The target is the cAMP-binding domain of CRP or a regulatory subunit of cAMP-dependent protein kinases, from Bacteroidota.

Target sequence: MHELLHRYFQEKTDVDPATFETIRAYFEPKKVRRNEVLLSAGDVCRHHYFVTKGCIRIYTLTPEGQELTRYFTFEGKFGTALTSLIEQQPSFEFLQAIEKSEVLVIGRDDFFQLVDTVPQFNLIYRDMLEMAYITSQKRIYGLQGESALERLRWLMRYQPKIVSRLSNKVIASYLGVTPYTLSRLKTEL

Starting minibinder: ESFFERFEKKLMKLDFISFLKVMLIFLDFLFNHYLKNNPEEIKEAAKFFDKIFKKYKKKDKKKKK

Predicted starting complex, target first:
Amino acid sequence: MHELLHRYFQEKTDVDPATFETIRAYFEPKKVRRNEVLLSAGDVCRHHYFVTKGCIRIYTLTPEGQELTRYFTFEGKFGTALTSLIEQQPSFEFLQAIEKSEVLVIGRDDFFQLVDTVPQFNLIYRDMLEMAYITSQKRIYGLQGESALERLRWLMRYQPKIVSRLSNKVIASYLGVTPYTLSRLKTEL
Amino acid sequence: ESFFERFEKKLMKLDFISFLKVMLIFLDFLFNHYLKNNPEEIKEAAKFFDKIFKKYKKKDKKKKK
């Protein structure tokens, strides 16, 4: 259950077994159904999620009601509406399992207690913030007319199995294109 | 001194985690605003934030050494 979480910390920090036991005690397992919404836009995010099986996505709706996916969280990764978690303000985004999933859940107060008291946890929080910033910038640049093919190549570099694992509809929502356009782009890979 | 210059100076004084939190919060607001409002102003704001981020990263690397 917590083996992937342990590996995550071992790869990113100098964590020792005693320190990891302190960390893991705050993470509770949860099974999540396919398409289950873990957070709705307009609600305050109170939890962070580490995926051990399946996939959670972070997405928003345009004024026209189209889905725009910001990020996919697969096995071995953390995912949440981080800005809402930090500020405790209503989220602009939804969190949704797009596959039957298993996650480790930590509450906001416990998460930030670990950030403040455990150096190894503080380090991964810094990495989370930096990555979230980078992905936010790339999302904004993509909406400003960056080539959809370039965005798809970028996505595949970071998540190599995404094209074979997820539907065209879901991937298209990340690229900001129609599923038809995505099918055409795939012939150019 | 302009508002943006004062704002940048305040950001550059923050510790790295506080800096990233502020930067992320503003970018998420920019994105939500972009979906509903003027894309040209959002494009310029995004460039401004990226410039600050890169400047901070150079400063932060020097401090650690």
């Amino acid at each position: 259950m917590h083996e992937l979480l342990h590996r995550y910390f071992q790869e990113k920090t100098d964590v020792d077994p005693a320190t990891f036991e302190t960390i893991r005690a705050y993470f509770e397992p949860k099974k999540v159904r396919r398409n289950e919404v873990l957070l709705s836009a307009g609600d305050v995010c109170r939890h962070h999620y580490f995926v051990t099986k399946g996939c959670i996505r972070i997405y928003t709706l345009t004024p026209e009601g189209q889905e725009l996916t910001r990020y996919f969280t697969f096995e071995g990764k953390f995912g949440t509406a981080l800005t809402s978690l930090i500020e405790q303000q209503p989220s602009f985004e939804f969190l949704q399992a797009i596959e039957k999933s298993e996650v480790l859940v930590i509450g906001r107060d416990d998460f930030f207690q670990l950030v403040d008291t455990v150096p190894q946890f503080n380090l991964i929080y810094r990495d989370m913030l930096e990555m979230a910033y980078i992905t936010s910038q790339k999302r904004i640049y993509g909406l400003q007319g960056e080539s959809a093919l370039e965005r798809l190549r970028w996505l595949m570099r970071y998540q190599p199995k995404i094209v074979s694992r997820l539907s065209n509809k879901v991937i298209a929502s990340y690229l900001g294109v129609t599923p038809y356009t995505l099918s055409r782009l795939k012939t150019e890979l | 001194e302009s508002f943006f210059e004062r704002f940048e100076k305040k950001l550059m004084k923050l510790d790295f985690i506080s800096f990233l939190k502020v930067m992320l919060i503003f970018l998420d607001f920019l994105f939500n605003h972009y979906l509903k409002n003027n894309p040209e102003e959002i494009k310029e704001a995004a460039k401004f934030f990226d410039k600050i981020f890169k400047k901070y990263k150079k400063k932060d690397k020097k401090k650690k050494k």

All structures and binding outcomes described here are predicted by computation, not measured.

Q: Binder Leu27 touches target Tyr133, Ser136 and Gln137, and binder Phe31 touches target Arg139, Ile140 and Leu143. What does Leu27→Tyr/Phe31→Tyr do?

A: It underperforms in silico, so the start remains the working design. Tyr27 hydrogen-bonds to the target's Ser136 backbone, while Tyr31 keeps only Ile140. A bulky ring may fit poorly at 27, though neither substitution is tested alone.

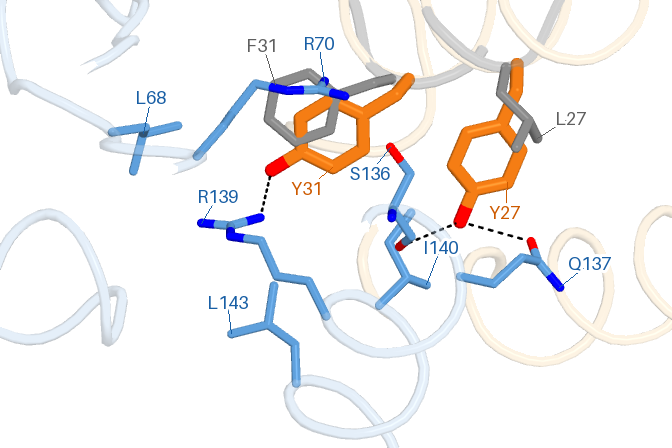
Leu27→Tyr/Phe31→Tyr near target Ser136, Ile140 and Leu143, with old side chains gray, new ones orange and target residues blue. These views use one predicted model apiece and draw its polar contacts as dashes; the text goes by what most predictions agree on, which may be fewer bonds.

Q: How does Leu24→Asp/Leu35→Arg fare, given that Leu24 meets target Leu82 and Ala132, and Leu35, in a loop, meets target Leu68?

A: It is far inferior by the score. No reliable bound arrangement emerges, plausibly because charges suit these nonpolar surfaces poorly.

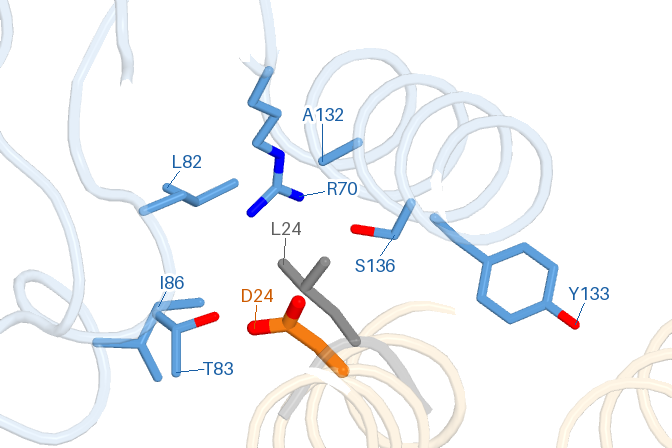
Leu24→Asp, laid onto the earlier design's pose, near target Leu82 and Ala132.

Q: Binder Asp28 forms salt bridges with target Arg70 and Arg139 and hydrogen bonds with Thr83 and Ser136. What about Asp28→Asn/Phe31→His/Lys64→Trp, which also replaces the ring against target Ile140 and a like charge near Arg126?

A: The variant underperforms in silico. Asn28 retains only target Thr83, His31 only Arg139, and Trp64 has no steady partner. Weaker nonpolar packing at 31 may contribute.

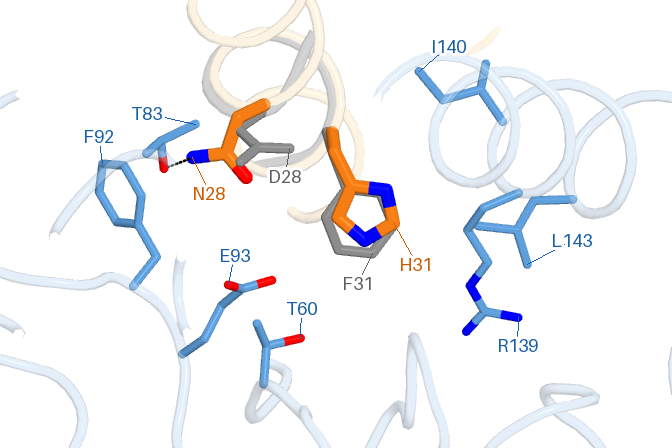
Asp28→Asn/Phe31→His near target Thr83, Arg139 and Ile140.

Q: Binder Ile25 touches target Thr83 and Glu87, Phe31 reaches target Leu143, and Phe53 lies against target Glu130 and Tyr133. What follows Ile25→Val/Phe31→Val/Phe53→Val?

A: It underperforms by a wide margin in silico. The valines lose target Thr83, Leu143 and Glu130 respectively, suggesting that together they leave the interface underfilled.

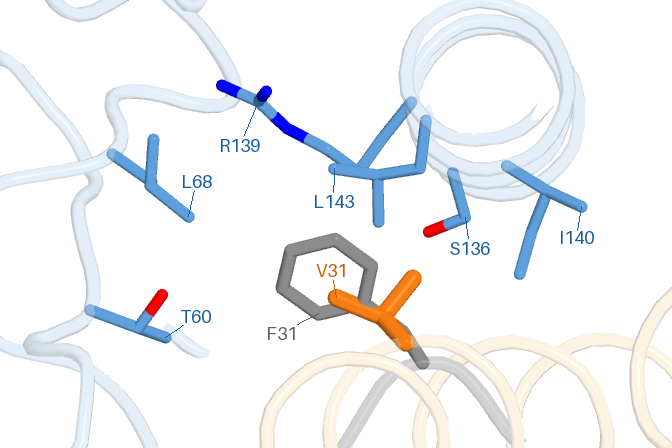
Phe31→Val near target Arg139, Ile140 and Leu143.

Q: What comes of Lys21→Leu/Asn32→Trp, where Lys21 rests on target Ile86, Tyr125 and Leu129, and Asn32 on target Phe92?

A: By the score, it is far inferior. The binder cannot be placed with confidence, so contacts offer no explanation. Position 21 may need a polar tip, or tryptophan may be too large at 32.

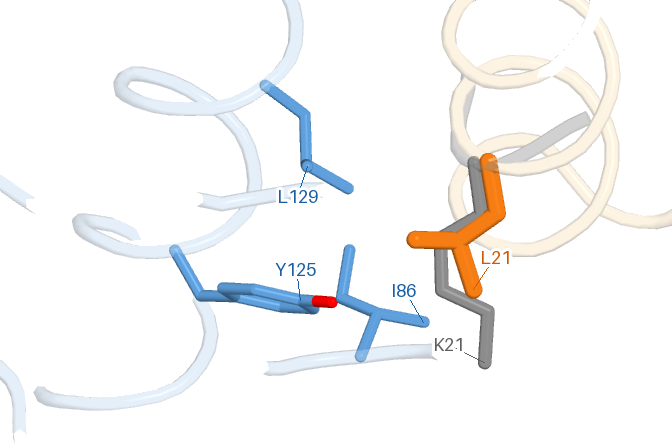
Lys21→Leu near target Ile86, Tyr125 and Leu129.

Q: Leu24→Phe/Phe31→Met/Phe53→Pro changes side chains touching target Ala132, Ile140 and Tyr133, respectively. How does it compare?

A: It underperforms heavily in silico. Phe24 and Met31 keep their predecessors' partners, but Pro53 only grazes target Tyr133. Proline may disturb the binder's third helix, although its effect is not isolated.

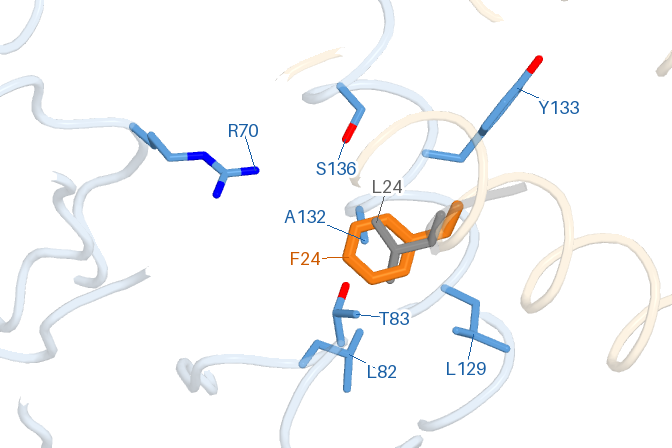
Leu24→Phe near target Leu82, Thr83 and Ala132.

Q: What happens when Asp28→Leu/Phe31→Tyr replaces the acid paired with target Arg70 and Arg139 and the ring against Ile140 and Leu143?

A: The score is about unchanged. Leu28 lies against target Arg70, and Tyr31 again keeps only Ile140. Nonpolar packing may compensate for the lost salt bridges.

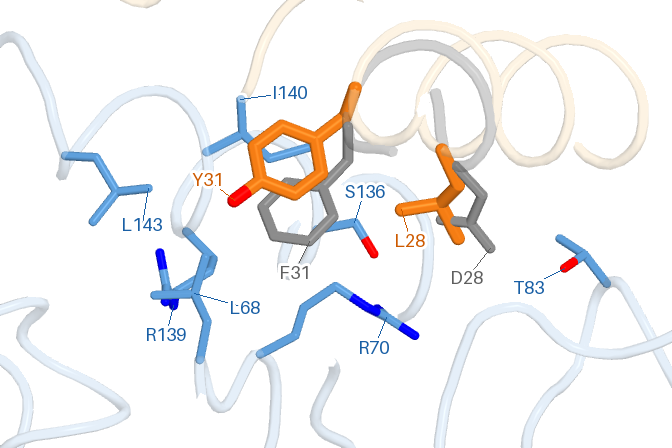
Asp28→Leu/Phe31→Tyr near target Arg70, Arg139 and Ile140.

Q: Binder Lys21 lies along target Ile86, Tyr125 and Leu129, while Lys43, in the binder's third helix, meets target Gln144. What does Lys21→Gln/Lys43→Leu do?

A: It outperforms the start in silico and becomes the working design. Gln21 keeps its neighbors and hydrogen-bonds to target Tyr125, while Leu43 adds target Tyr141. Either the amide's hydrogen bond or leucine's packing against a ring could explain the gain.

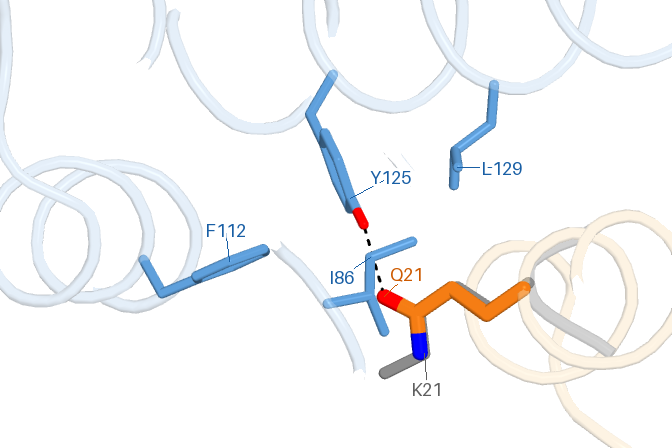
Lys21→Gln near target Ile86, Tyr125 and Leu129.

Q: Phe26→Ile/Tyr34→Ile/Lys61→Ala changes residues with no steady target contact in the working design. What is the result?

A: The variant is about level in silico and is not kept. The replacements make no lasting contact either, which probably explains the tie.

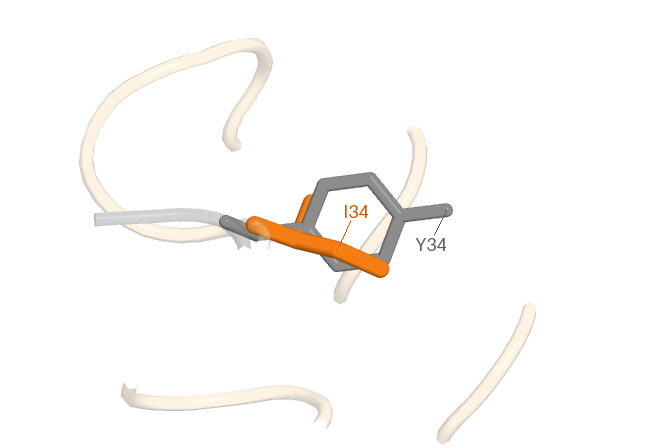
Tyr34→Ile, with no target residue close enough to draw.

Q: Binder Phe16 touches target Arg126, Leu20 touches target Leu129 and Glu130, and Asp28 engages target Arg70 and Thr83. How does Phe16→Gly/Leu20→Phe/Asp28→Val fare?

A: It roughly ties by the score and is set aside. Gly16 scarcely reaches the target, Phe20 adds target Tyr133, and Val28 rests against Arg70 and Thr83. Gains and losses may cancel.

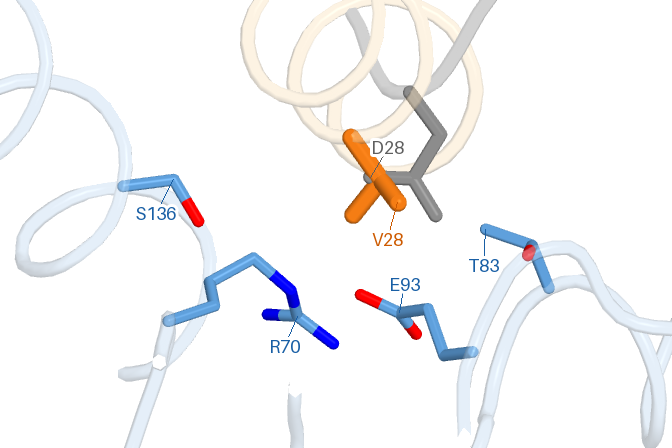
Asp28→Val near target Arg70, Thr83 and Glu93.

Q: Binder Leu24 now meets target Leu129, Ala132 and Tyr133, Asn32 meets target Phe92, and Ile42 meets target Ile140. What about Leu24→Met/Asn32→Trp/Ile42→Phe?

A: This variant is inferior by the score. The new residues lose target Leu129, Phe92 and Ile140, respectively. Both variants carrying Trp32 fall behind, hinting at excess bulk there without proving it.

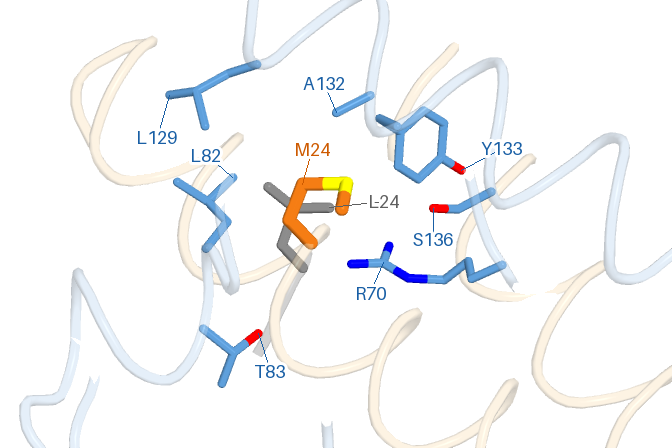
Leu24→Met near target Leu129, Ala132 and Tyr133.

Q: Binder Leu27 contacts target Tyr133, Ser136 and Gln137, Asn32 contacts target Phe92, and Phe53 contacts target Tyr133. What follows Leu27→Gln/Asn32→Lys/Phe53→Tyr?

A: Superior by the score, it becomes the working design. Gln27 hydrogen-bonds to target Gln137, and Lys32 keeps target Phe92. Tyr53 stays against Tyr133 and hydrogen-bonds to target Glu130. Adding polar partners while preserving packing probably helps, though no single substitution can be credited.

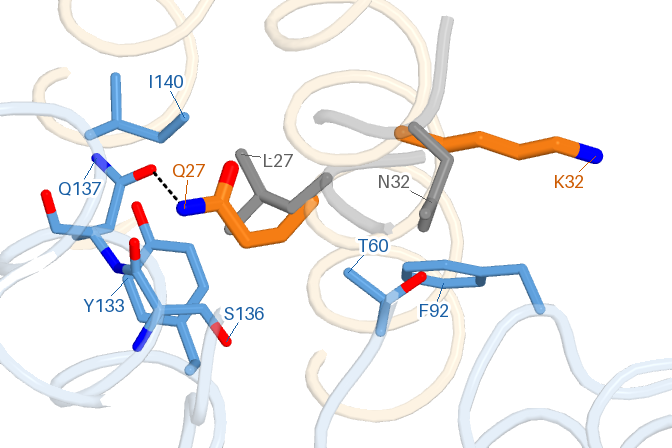
Leu27→Gln/Asn32→Lys near target Phe92, Ser136 and Gln137.

Q: What does Met23→Lys/Gln27→Met/Leu35→Met do, replacing the partners of target Tyr133, Gln137 and Leu68, respectively?

A: Little changes in silico, and the working design stands. Both new methionines only brush the target, but Lys23 hydrogen-bonds to target Ser136 and Gln137, perhaps taking over Gln27's polar role.

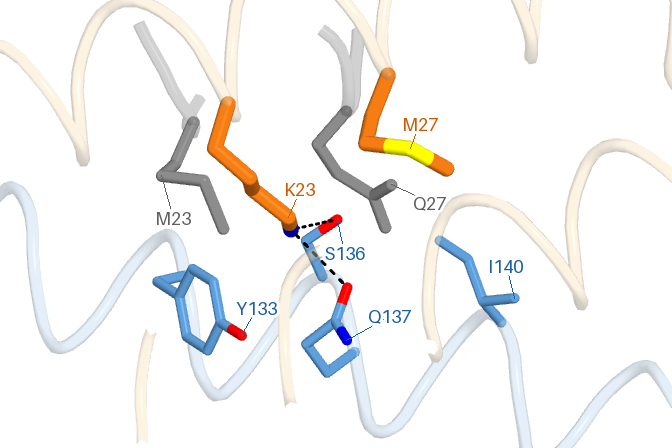
Met23→Lys/Gln27→Met near target Tyr133, Ser136 and Gln137.

Q: Binder Leu20 touches target Leu129 and Glu130, Lys32 touches target Phe92, and Asp50 hydrogen-bonds to target Tyr133 and Tyr141. How does Leu20→Met/Lys32→Ala/Asp50→Glu compare?

A: It is comparable by the score and is not adopted. Met20 adds target Tyr133, Ala32 still reaches Phe92, and Glu50 still bonds to Tyr141. The charge at 32 therefore seems dispensable.

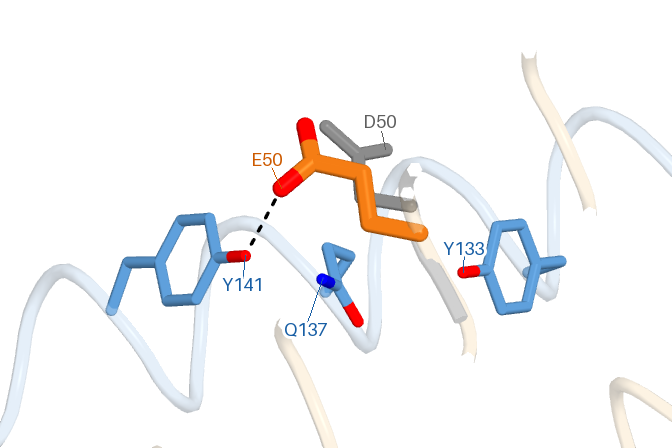
Asp50→Glu near target Tyr133, Gln137 and Tyr141.

Q: Binder His33 has no steady partner, Tyr34 now touches target Leu143, and Phe49 makes a backbone hydrogen bond to target Tyr133. What comes of His33→Asn/Tyr34→Ile/Phe49→Leu?

A: It outperforms the working design in silico and replaces it. Asn33 stays unengaged, while Ile34 settles against target Ile140, Leu143 and Gln144, making a backbone hydrogen bond to the last. Leu49 keeps its bond to target Tyr133 and adds packing there. Closer nonpolar packing is the likely reason, but Ile34 made no contact in an earlier variant, so its value may depend on context.

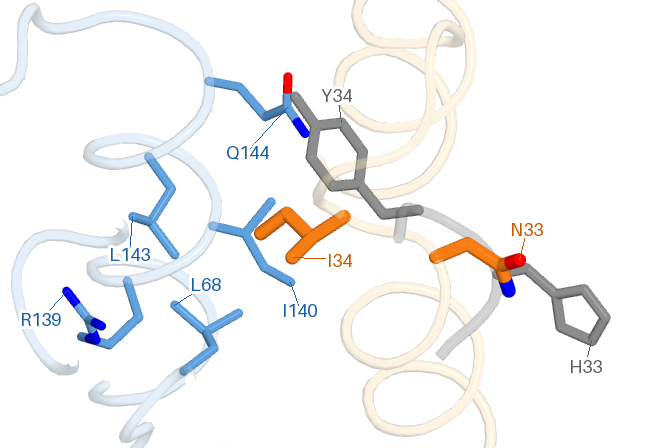
His33→Asn/Tyr34→Ile near target Ile140, Leu143 and Gln144.

Q: Binder Leu20 meets target Leu129 and Glu130, Met23 meets target Tyr133, and Lys59 has no stable contact. What about Leu20→Ile/Met23→Leu/Lys59→Gln?

A: The result is a near tie in silico, so the variant is not kept. Ile20 holds target Leu129 but loses Glu130, Leu23 holds target Tyr133, and Gln59 remains free. These conservative substitutions seem to preserve enough packing.

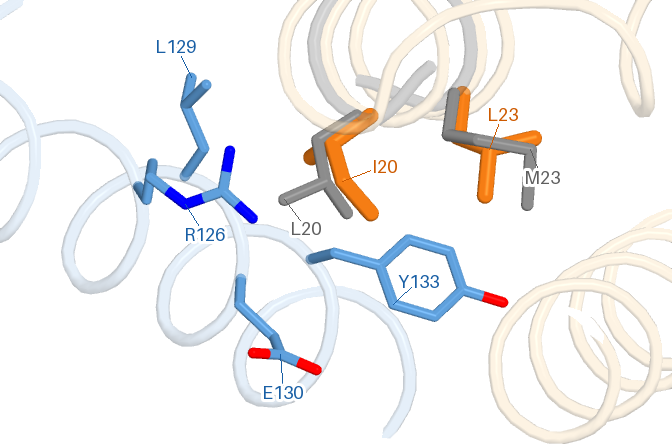
Leu20→Ile/Met23→Leu near target Leu129, Glu130 and Tyr133.

The best design overall carries Lys21→Gln/Leu27→Gln/Asn32→Lys/His33→Asn/Tyr34→Ile/Lys43→Leu/Phe49→Leu/Phe53→Tyr. It is far superior to the start by the score, and its interface is confidently predicted.

Final sequence: ESFFERFEKKLMKLDFISFLQVMLIFQDFLFKNILKNNPEEILEAAKFLDKIYKKYKKKDKKKKK

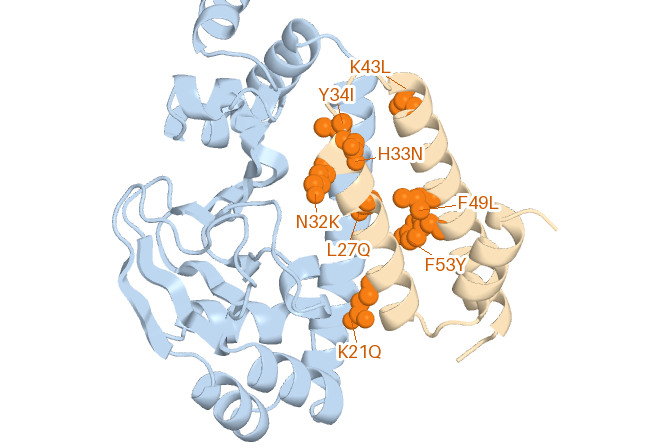
The final complex, with the target pale blue, the binder pale orange and side chains that differ from the start as orange spheres.

The predictions favor a binder whose second and third helices cover the target's helical surface from Tyr125 to Gln144. Nonpolar side chains carry much of this interface: binder Ile17, Leu20 and Leu24 around target Leu129, binder Phe31 and Ile34 around target Leu143, and binder Leu43 and Leu49 against target Tyr141 and Tyr133.

Alongside these, the predictions favor side chains that both pack and hydrogen-bond, with binder Gln21, Gln27 and Tyr53 meeting target Tyr125, Gln137 and Glu130. Binder Asp28 and Lys57 form salt bridges with target Arg70 and Glu130, although position 28 also appears to accept leucine or valine. Positions 20 and 23 seem tolerant too.

Because substitutions always come in groups, what to avoid is inferred: charges at 24 and 35 together, tryptophan at 32, proline at 53, and shrinking 25, 31 and 53 at once.